# Side-chain choices in a minibinder against a DUF4145 domain-containing protein

The target is a DUF4145 domain-containing protein from Eubacteriales.

Target sequence: MDLVYINQMLRRESLYWGSCCYEDVELKFDVTPHEYLEFMEEDLKGEDKRNLINALSNAKRALDCQIESLLYGYCLKAYTDKKKMAIPNKIDLLNRLGIIAPRILRKINKVRNTMEHDFYCPGIDEVQDFADVILLFISYTDKYLFETKKECELIDDESQFYCIPEFDRDEQKIIVDVRGSLQGTQTITFEAGNENLELFIEFLRLYINLIC

Starting binder sequence: TPRRRKTYKEKILENGRRVFPAILKHNVARLSPDELNEATARASVRFRLSAFSPFIPVPKDEDEERQMEEALDELYDEMVPLFLAGMEEKRRQ

A model of the two together, with the target as the first chain:
């Protein structure tokens, strides 16, 4: 029993989720995305060039921190850190998970490109528009980090399939207890790597679509 | 209790209800005292609902178009009072 089989079962229309617990993903960062947002809001109390530049910097940090938080929450941060993956590729990865819709992806990329023009300071209205986009992104994607389902039973009665995925964020591994094998319950552990990345991403996409 | 897949409308409402309160709070905080009025609240909510559009998947058919219209109308009706309450709180400082 492997990830190919699990993904086949998760695609079945008869599959549903049963009982679960709820959790907040525990972030190990010294500064959280929402703290950077608070810094940005404080900066926007003034309208001089220093205030605007500082607000943009904190908005960018909030966005980048949220991207890292999402990767951490779904056991992809160790992989992307090892690959030294650039932010645009991390955003694309989140799109492949279904966390970021294509229209949001374009908007975030446009905002990030504008922020990379270090020799020009936008006016207050443009900075506030950027801030709104970043706030929307963080608030929208928080549902994948807070009050998330934990130990959720995934059930297909027709094929007698049953599994409980668990995210070991400290080890950046996914642990799945699977029932439906001839030998009873089996425990399978997955870690993102070059060889299984497509299967790992597909599992996450299917899982997120089922329970979020 | 078993789960069913959420409808298009339910997804829009759930996401909007989760996202909008914080956004509106930040928007109220940026208002000057002479902007604390109902016309500003209604315009601000309409603007923020249009900015929410990129977060809504494109409707597939006329039924999803109807569901989207209903969801956005319900969000508007829910968010305007929330914005007004935030303005009242700001008046008290």
């Amino acid at each position: 029993m492997d990830l190919v089989y699990i993904n086949q079962m998760l695609r079945r229309e008869s599959l549903y989720w049963g009982s679960c617990c709820y959790e907040d993903v525990e972030l190990k960062f010294d500064v959280t995305p929402h703290e950077y947002l608070e810094f940005m809001e404080e900066d926007l109390k003034g309208e001089d060039k220093r205030n605007l530049i500082n607000a943009l910097s904190n908005a960018k940090r909030a966005l980048d921190c949220q991207i890292e938080s999402l990767l951490y929450g779904y056991c992809l941060k160790a992989y992307t850190d090892k690959k030294k993956m650039a932010i645009p590729n991390k955003i694309d990865l989140l799109n492949r998970l279904g966390i970021i819709a294509p229209r949001i992806l374009r908007k975030i990329n446009k905002v990030r490109n504008t922020m990379e023009h270090d020799f020009y300071c936008p006016g207050i209205d443009e900075v506030q528009d950027f801030a709104d986009v970043i706030l929307l992104f963080i608030s929208y994607t928080d549902k994948y980090l807070f009050e998330t389902k934990k130990e959720c039973e995934l059930i297909d009665d027709e094929s007698q399939f049953y599994c409980i995925p668990e995210f070991d964020r400290d080890e950046q591994k996914i642990i799945v207890d699977v029932r439906g094998s001839l030998q009873g319950t089996q425990t399978i552990t997955f870690e993102a790597g070059n060889e299984n990345l497509e299967l790992f991403i597909e599992f996450l996409r299917l899982y997120i679509n089922l329970i979020c | 209790t078993p789960r069913r897949r959420k409808t298009y409308k339910e997804k829009i409402l759930e996401n909007g209800r989760r996202v909008f309160p914080a956004i509106l709070k930040h928007n109220v905080a940026r208002l000057s005292p002479d902007e604390l009025n109902e016309a500003t609240a209604r315009a601000s909510v309409r603007f923020r609902l249009s900015a929410f559009s990129p977060f809504i998947p494109v409707p597939k058919d006329e039924d999803e178009e109807r569901q989207m219209e209903e969801a956005l109308d319900e969000l508007y009706d829910e968010m305007v009072p929330l914005f007004l309450a935030g303005m009242e709180e700001k008046r008290r400082q």

All structures and outcomes described here are computed predictions, and none is an experimental measurement.

## The helices and the N-terminal loop

What does p.Asn15His do in the binder's first helix?

Prediction: This variant ranks lower than the parent sequence, meaning the best design so far, and is set aside. Binder Asn15 rests against target Tyr140 and hydrogen-bonds to target Lys143. The histidine cannot be placed reliably, so a poor fit of its ring is only a possible explanation.

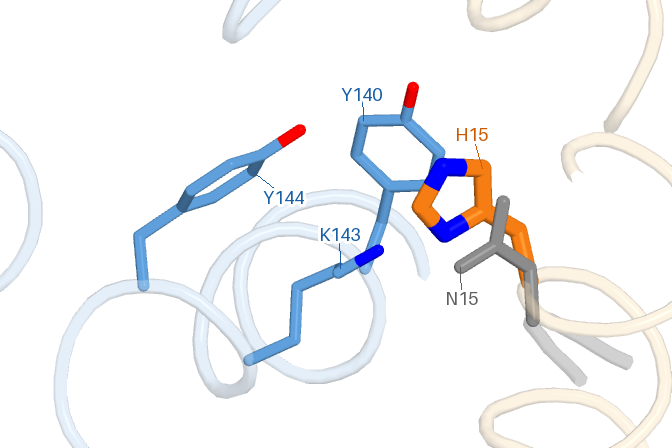
The site of p.Asn15His, with the old side chain in gray, the new one in orange, and target Tyr140, Lys143 and Tyr144 in blue. Here and below, any dashes link polar atoms that lie close in one sampled model; only those that persist from model to model count as bonds in the text.

How does p.Phe47Arg fare in the second helix?

Prediction: It comes out ahead and becomes the parent sequence. Binder Phe47 has no lasting contact with the target, whereas arginine forms a salt bridge with target Asp129. A long, positive side chain probably suits this acidic spot better than a nonpolar ring.

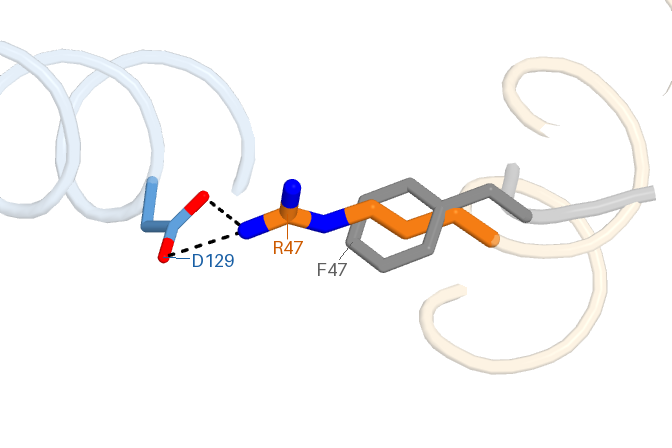
Binder p.Phe47Arg with target Asp129.

Does p.Arg3His, in the N-terminal loop, make a difference?

Prediction: The ranking hardly moves, and binder Arg3 stays. Either side chain lies against target Trp17, suggesting that this contact does not depend on arginine's length or charge.

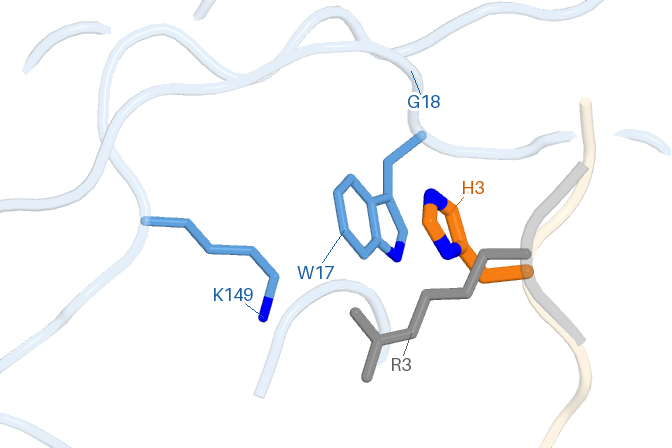
Binder p.Arg3His with target Trp17, Gly18 and Lys149.

What follows from p.Pro54Leu, near the end of the second helix?

Prediction: The substitution is predicted to improve binding and is carried forward. Binder Pro54 touches target Arg103 and Ile104. Leucine keeps those contacts, reaches target Lys107 and makes a backbone-to-backbone hydrogen bond with Ile104. Unlike proline, it has a backbone NH to donate, so both main chain and side chain may contribute.

Elsewhere, binder Asn15 gains a hydrogen bond to target Tyr140 and binder Phe52 meets target Leu136, while binder Ser53 gives up a hydrogen bond to target Arg103.

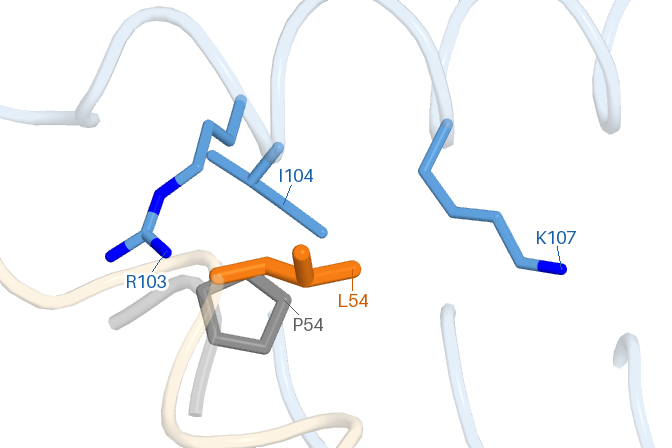
Binder p.Pro54Leu beside target Arg103, Ile104 and Lys107.

## The helical faces and the loop after the second helix

What happens with p.His26Ala/p.Val58Asp, in the first helix and the loop after the second?

Prediction: There is a predicted gain, and both substitutions enter the parent sequence. Binder His26 lies against target Glu41 and Leu135 and hydrogen-bonds to the glutamate, while alanine only grazes them. Its neighbor Asn27 gains a hydrogen bond to target Asp132. Binder Asp58 forms a salt bridge with target Arg103, where valine had no stable partner. Either substitution could be responsible.

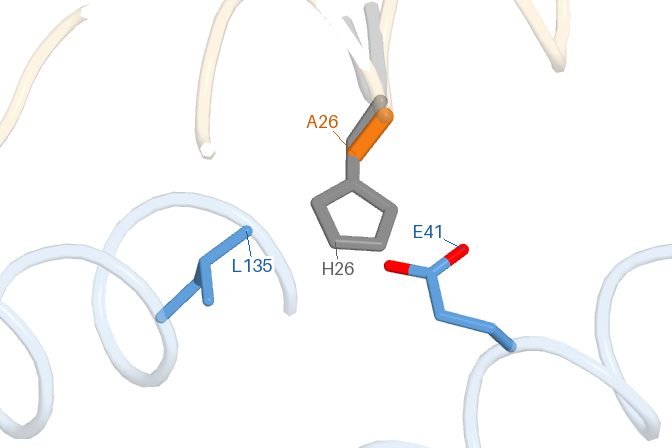
Binder p.His26Ala with target Glu41 and Leu135.

Where does p.Asn15Asp/p.Ile23Phe, entirely within the first helix, place the design?

Prediction: It ranks lower, and neither substitution is kept. Binder Asp15 preserves the contacts with target Tyr140 and adds packing and a salt bridge with target Lys143. Binder Phe23 touches target Asp132 as well as Leu135 and Leu136, which isoleucine already covers.

However, binder Asn27 loses its hydrogen bond to target Asp132, and binder Arg18 and Leu54 no longer pack against target Tyr140 and Lys107, respectively. The bulky ring may shift the fit, though the aspartate could also be to blame.

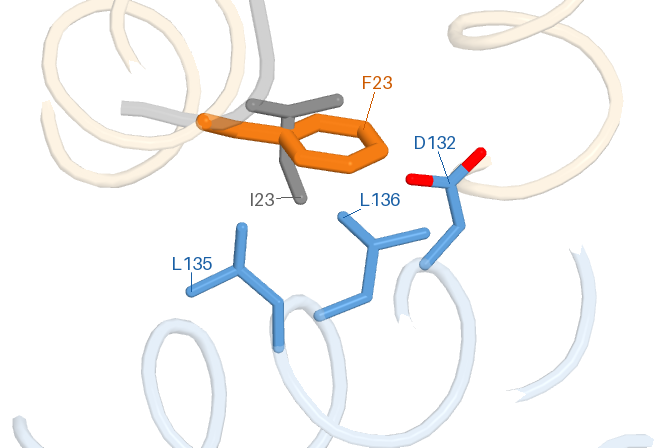
Binder p.Ile23Phe among target Asp132, Leu135 and Leu136.

How does the second helix respond to p.Arg48His/p.Phe55Ala?

Prediction: The pair is predicted to be harmless but offers no advantage, so the parent sequence stands. Binder His48 touches target Asp132 without arginine's salt bridge, and the bridge from binder Arg47 to target Asp129 also disappears. Binder Phe55 contacts target Ile104, Leu136, Phe137 and Tyr140, while alanine contacts Ile100, Ile104 and Tyr140. The contacts do not explain why these losses cost so little.

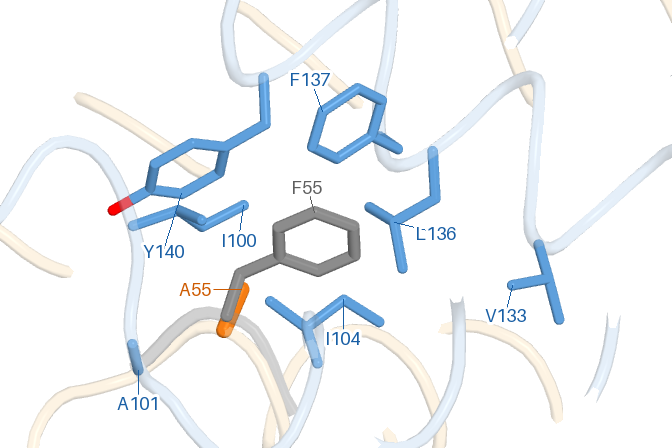
Binder p.Phe55Ala with target residues including Ile100, Ile104, Leu136, Phe137 and Tyr140.

What about p.Val19Tyr/p.Phe52Leu, with a substitution in each of these helices?

Prediction: The result is a large predicted loss, and the variant is dropped. Binder Tyr19 sits against target Ser139 and Tyr140, as valine does. But binder Arg18 loses its hydrogen bonds to the backbone of those residues, along with its packing against Tyr140. Binder Leu52 fails to hold the contacts that phenylalanine makes with target Leu136 and Tyr140. Crowding at position 19, loss of the ring at 52, or both could account for this.

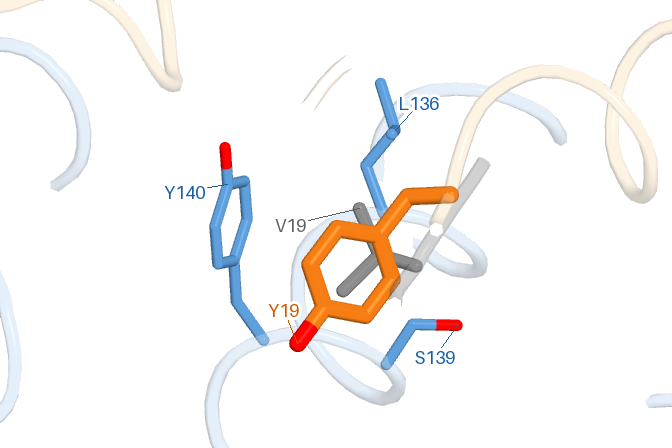
Binder p.Val19Tyr beside target Leu136, Ser139 and Tyr140.

Does p.Ala26Val/p.Pro57Gln, in the first helix and the loop after the second, move the ranking?

Prediction: It comes out about level and is not adopted. Binder Val26 sits more fully against target Glu41 and Leu135 than alanine does, and binder Gln57 settles against target Ala101, which proline only brushes. Closer packing at these sites appears to bring little net benefit.

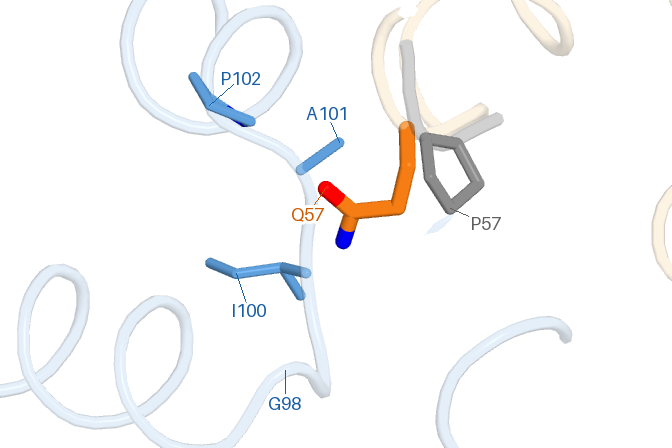
Binder p.Pro57Gln with target Gly98, Ile100, Ala101 and Pro102.

## The N-terminus and the later turns of the helices

What is the effect of p.Thr1Gly/p.Ala51Leu, at the N-terminus and in the second helix?

Prediction: This variant ranks higher and takes over as the parent sequence. Binder Ala51 only skims target Leu136, whereas leucine nestles against both Val133 and Leu136. Binder Gly1 lightly touches target Trp17, where threonine has no persistent contact. Better coverage of the hydrophobic patch is the likelier cause, although neither substitution is tested alone.

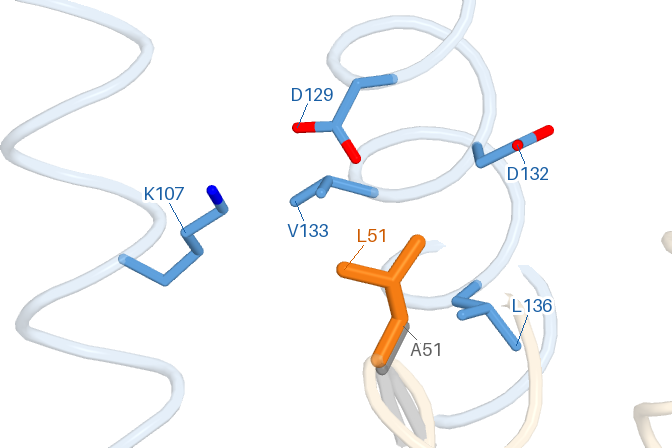
Binder p.Ala51Leu with target residues including Asp132, Val133 and Leu136.

How does p.Arg30Tyr/p.Leu54Val, in the first and second helices, compare?

Prediction: It comes out far behind, leaving the parent sequence unchanged. Binder Arg30 forms salt bridges with target Glu41 and Asp132 and leans on Gln128. Tyrosine trades all of this for contact with target Leu44. Binder Val54 still touches target Arg103 and Ile104, but lacks leucine's reach to Lys107 and its backbone hydrogen bond with Ile104.

Target Asp132 also gains contact with binder Leu51 and loses it with binder Ile23. Lost charge pairing and the shorter, beta-branched residue at 54 are both plausible causes.

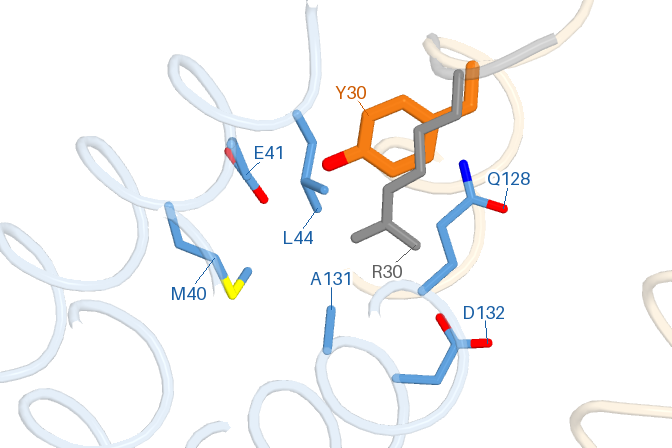
Binder p.Arg30Tyr with target residues including Glu41, Leu44, Gln128 and Asp132.

What comes of p.Gly1Leu/p.Ala26Leu, at the N-terminus and in the first helix?

Prediction: The pair is predicted to impair binding and is not retained. Binder Leu1 loses glycine's faint contact with target Trp17, while binder Leu26 presses against target Glu41 and Leu135, which alanine scarcely reaches. Since valine was tolerated at 26 and histidine was removed in a higher-ranking variant, this site may prefer small residues. Each of those comparisons includes a second substitution, however.

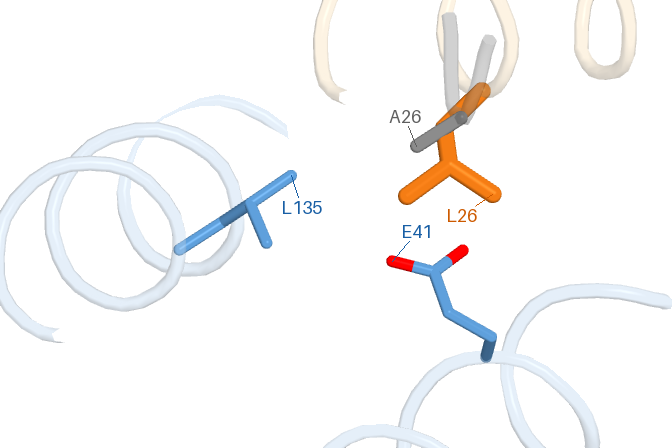
Binder p.Ala26Leu beside target Glu41 and Leu135.

## The loop after the second helix and the middle of the first

What does the loop substitution p.Asp58Pro do by itself?

Prediction: It ranks about the same, so binder Asp58 remains. Proline gives up the salt bridge with target Arg103 and rests against target Pro102. Either that bridge contributes little, as is common for exposed ion pairs, or the new packing makes up for it.

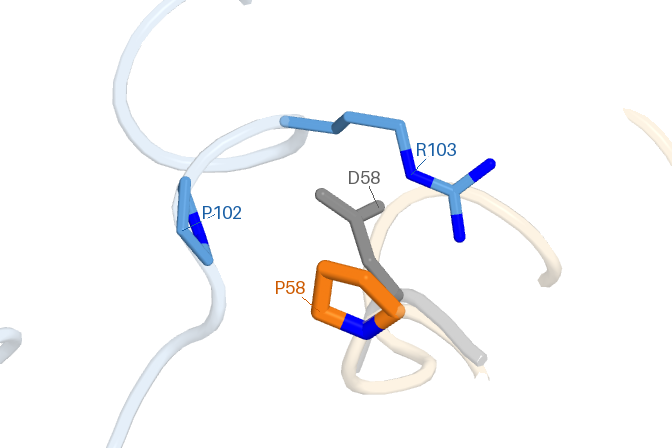
Binder p.Asp58Pro with target Pro102 and Arg103.

And p.Arg18Leu/p.Pro57Tyr, in the first helix and that same loop?

Prediction: There is no clear predicted gain or loss, and the parent sequence is kept. Binder Arg18 hydrogen-bonds to the backbone of target Ser139 and Tyr140 and lies along Tyr140 and Lys143. Leucine retains only the Lys143 contact, but also removes a positive charge close to that lysine.

Where proline just grazes target Ala101, binder Tyr57 covers target Ile100, Ala101 and Pro102 and hydrogen-bonds to the backbone of Gly98 and Ile100. A gain here may offset a loss at 18, or both substitutions may matter little.

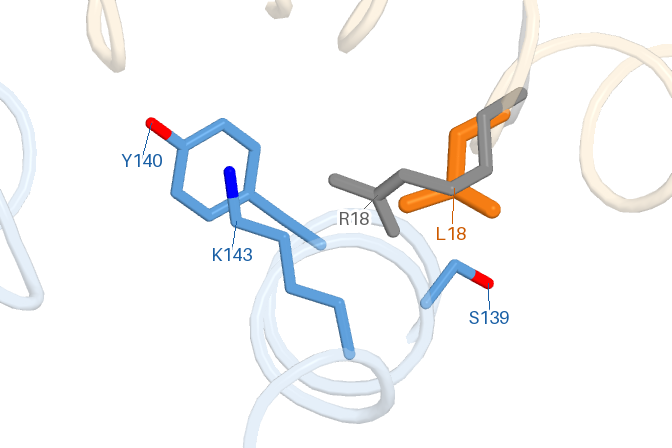
Binder p.Arg18Leu with target Ser139, Tyr140 and Lys143.

How do the neighboring first-helix substitutions p.Arg18Leu/p.Val19Leu fare together?

Prediction: They are predicted to be very harmful, and neither is carried forward. Binder Leu19 keeps valine's contacts with target Ser139 and Tyr140, but Leu18 holds none of arginine's. Target Tyr140 also loses its hydrogen bond with binder Asn15 and its packing with binder Phe52, and binder Ile23 parts from target Asp132.

Both variants that enlarge Val19 rank far lower, which suggests limited room there. Neither isolates that substitution, and Tyr57 may have masked a cost of Leu18 earlier.

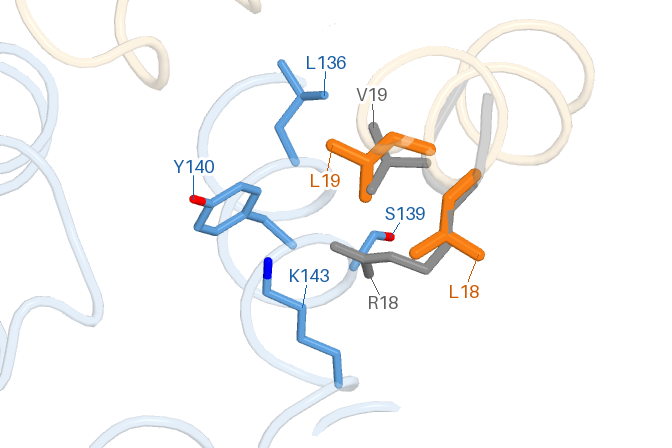
Binder p.Arg18Leu/p.Val19Leu with target Leu136, Ser139, Tyr140 and Lys143.

## The whole interface

The best design overall carries p.Thr1Gly/p.His26Ala/p.Phe47Arg/p.Ala51Leu/p.Pro54Leu/p.Val58Asp. It ranks far higher than the starting sequence, and its interface is predicted with confidence.

Final binder sequence: GPRRRKTYKEKILENGRRVFPAILKANVARLSPDELNEATARASVRRRLSLFSLFIPDPKDEDEERQMEEALDELYDEMVPLFLAGMEEKRRQ

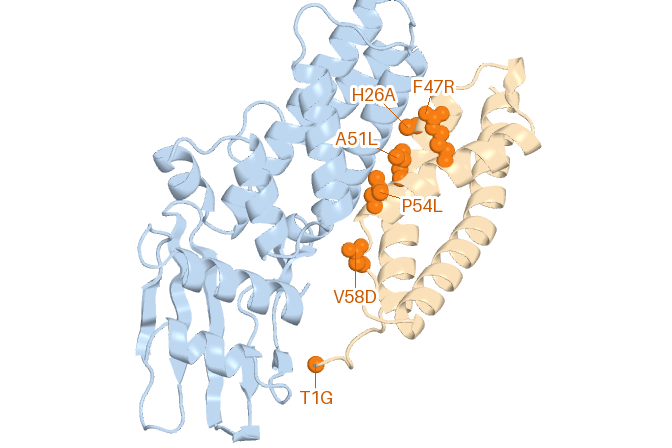
The final complex, with the target in pale blue, the binder in pale orange and side chains that differ from the start as orange spheres.

The predictions favor hydrophobic cover for target Ile104, Val133, Leu135, Leu136 and Tyr140, supplied by binder Val19, Ile23, Leu51, Phe52, Leu54 and Phe55. Leucine at 54, with its backbone hydrogen bond, has the most direct support. Leucine at 51 is favored as part of a pair, and the ring at 55 appears replaceable.

Near target Glu41, Asp129 and Asp132, they favor positive charge, with arginine at binder positions 30 and 47. Arg47 is predicted to help on its own, although its salt bridge is not among the final design's contacts, and Arg48 seems less critical. Beside target Tyr140 and Lys143, they favor keeping the binder's small, polar Asn15, while the case for Arg18 is less clear.

Judging from paired substitutions, the predictions argue against extra bulk at binder positions 19 and 23, large residues at 26, tyrosine at 30 and smaller side chains at 52 or 54. Histidine at 15 is disfavored on its own. Binder loop positions 3, 57 and 58 appear tolerant, so the predictions favor attending first to the fit of the helices.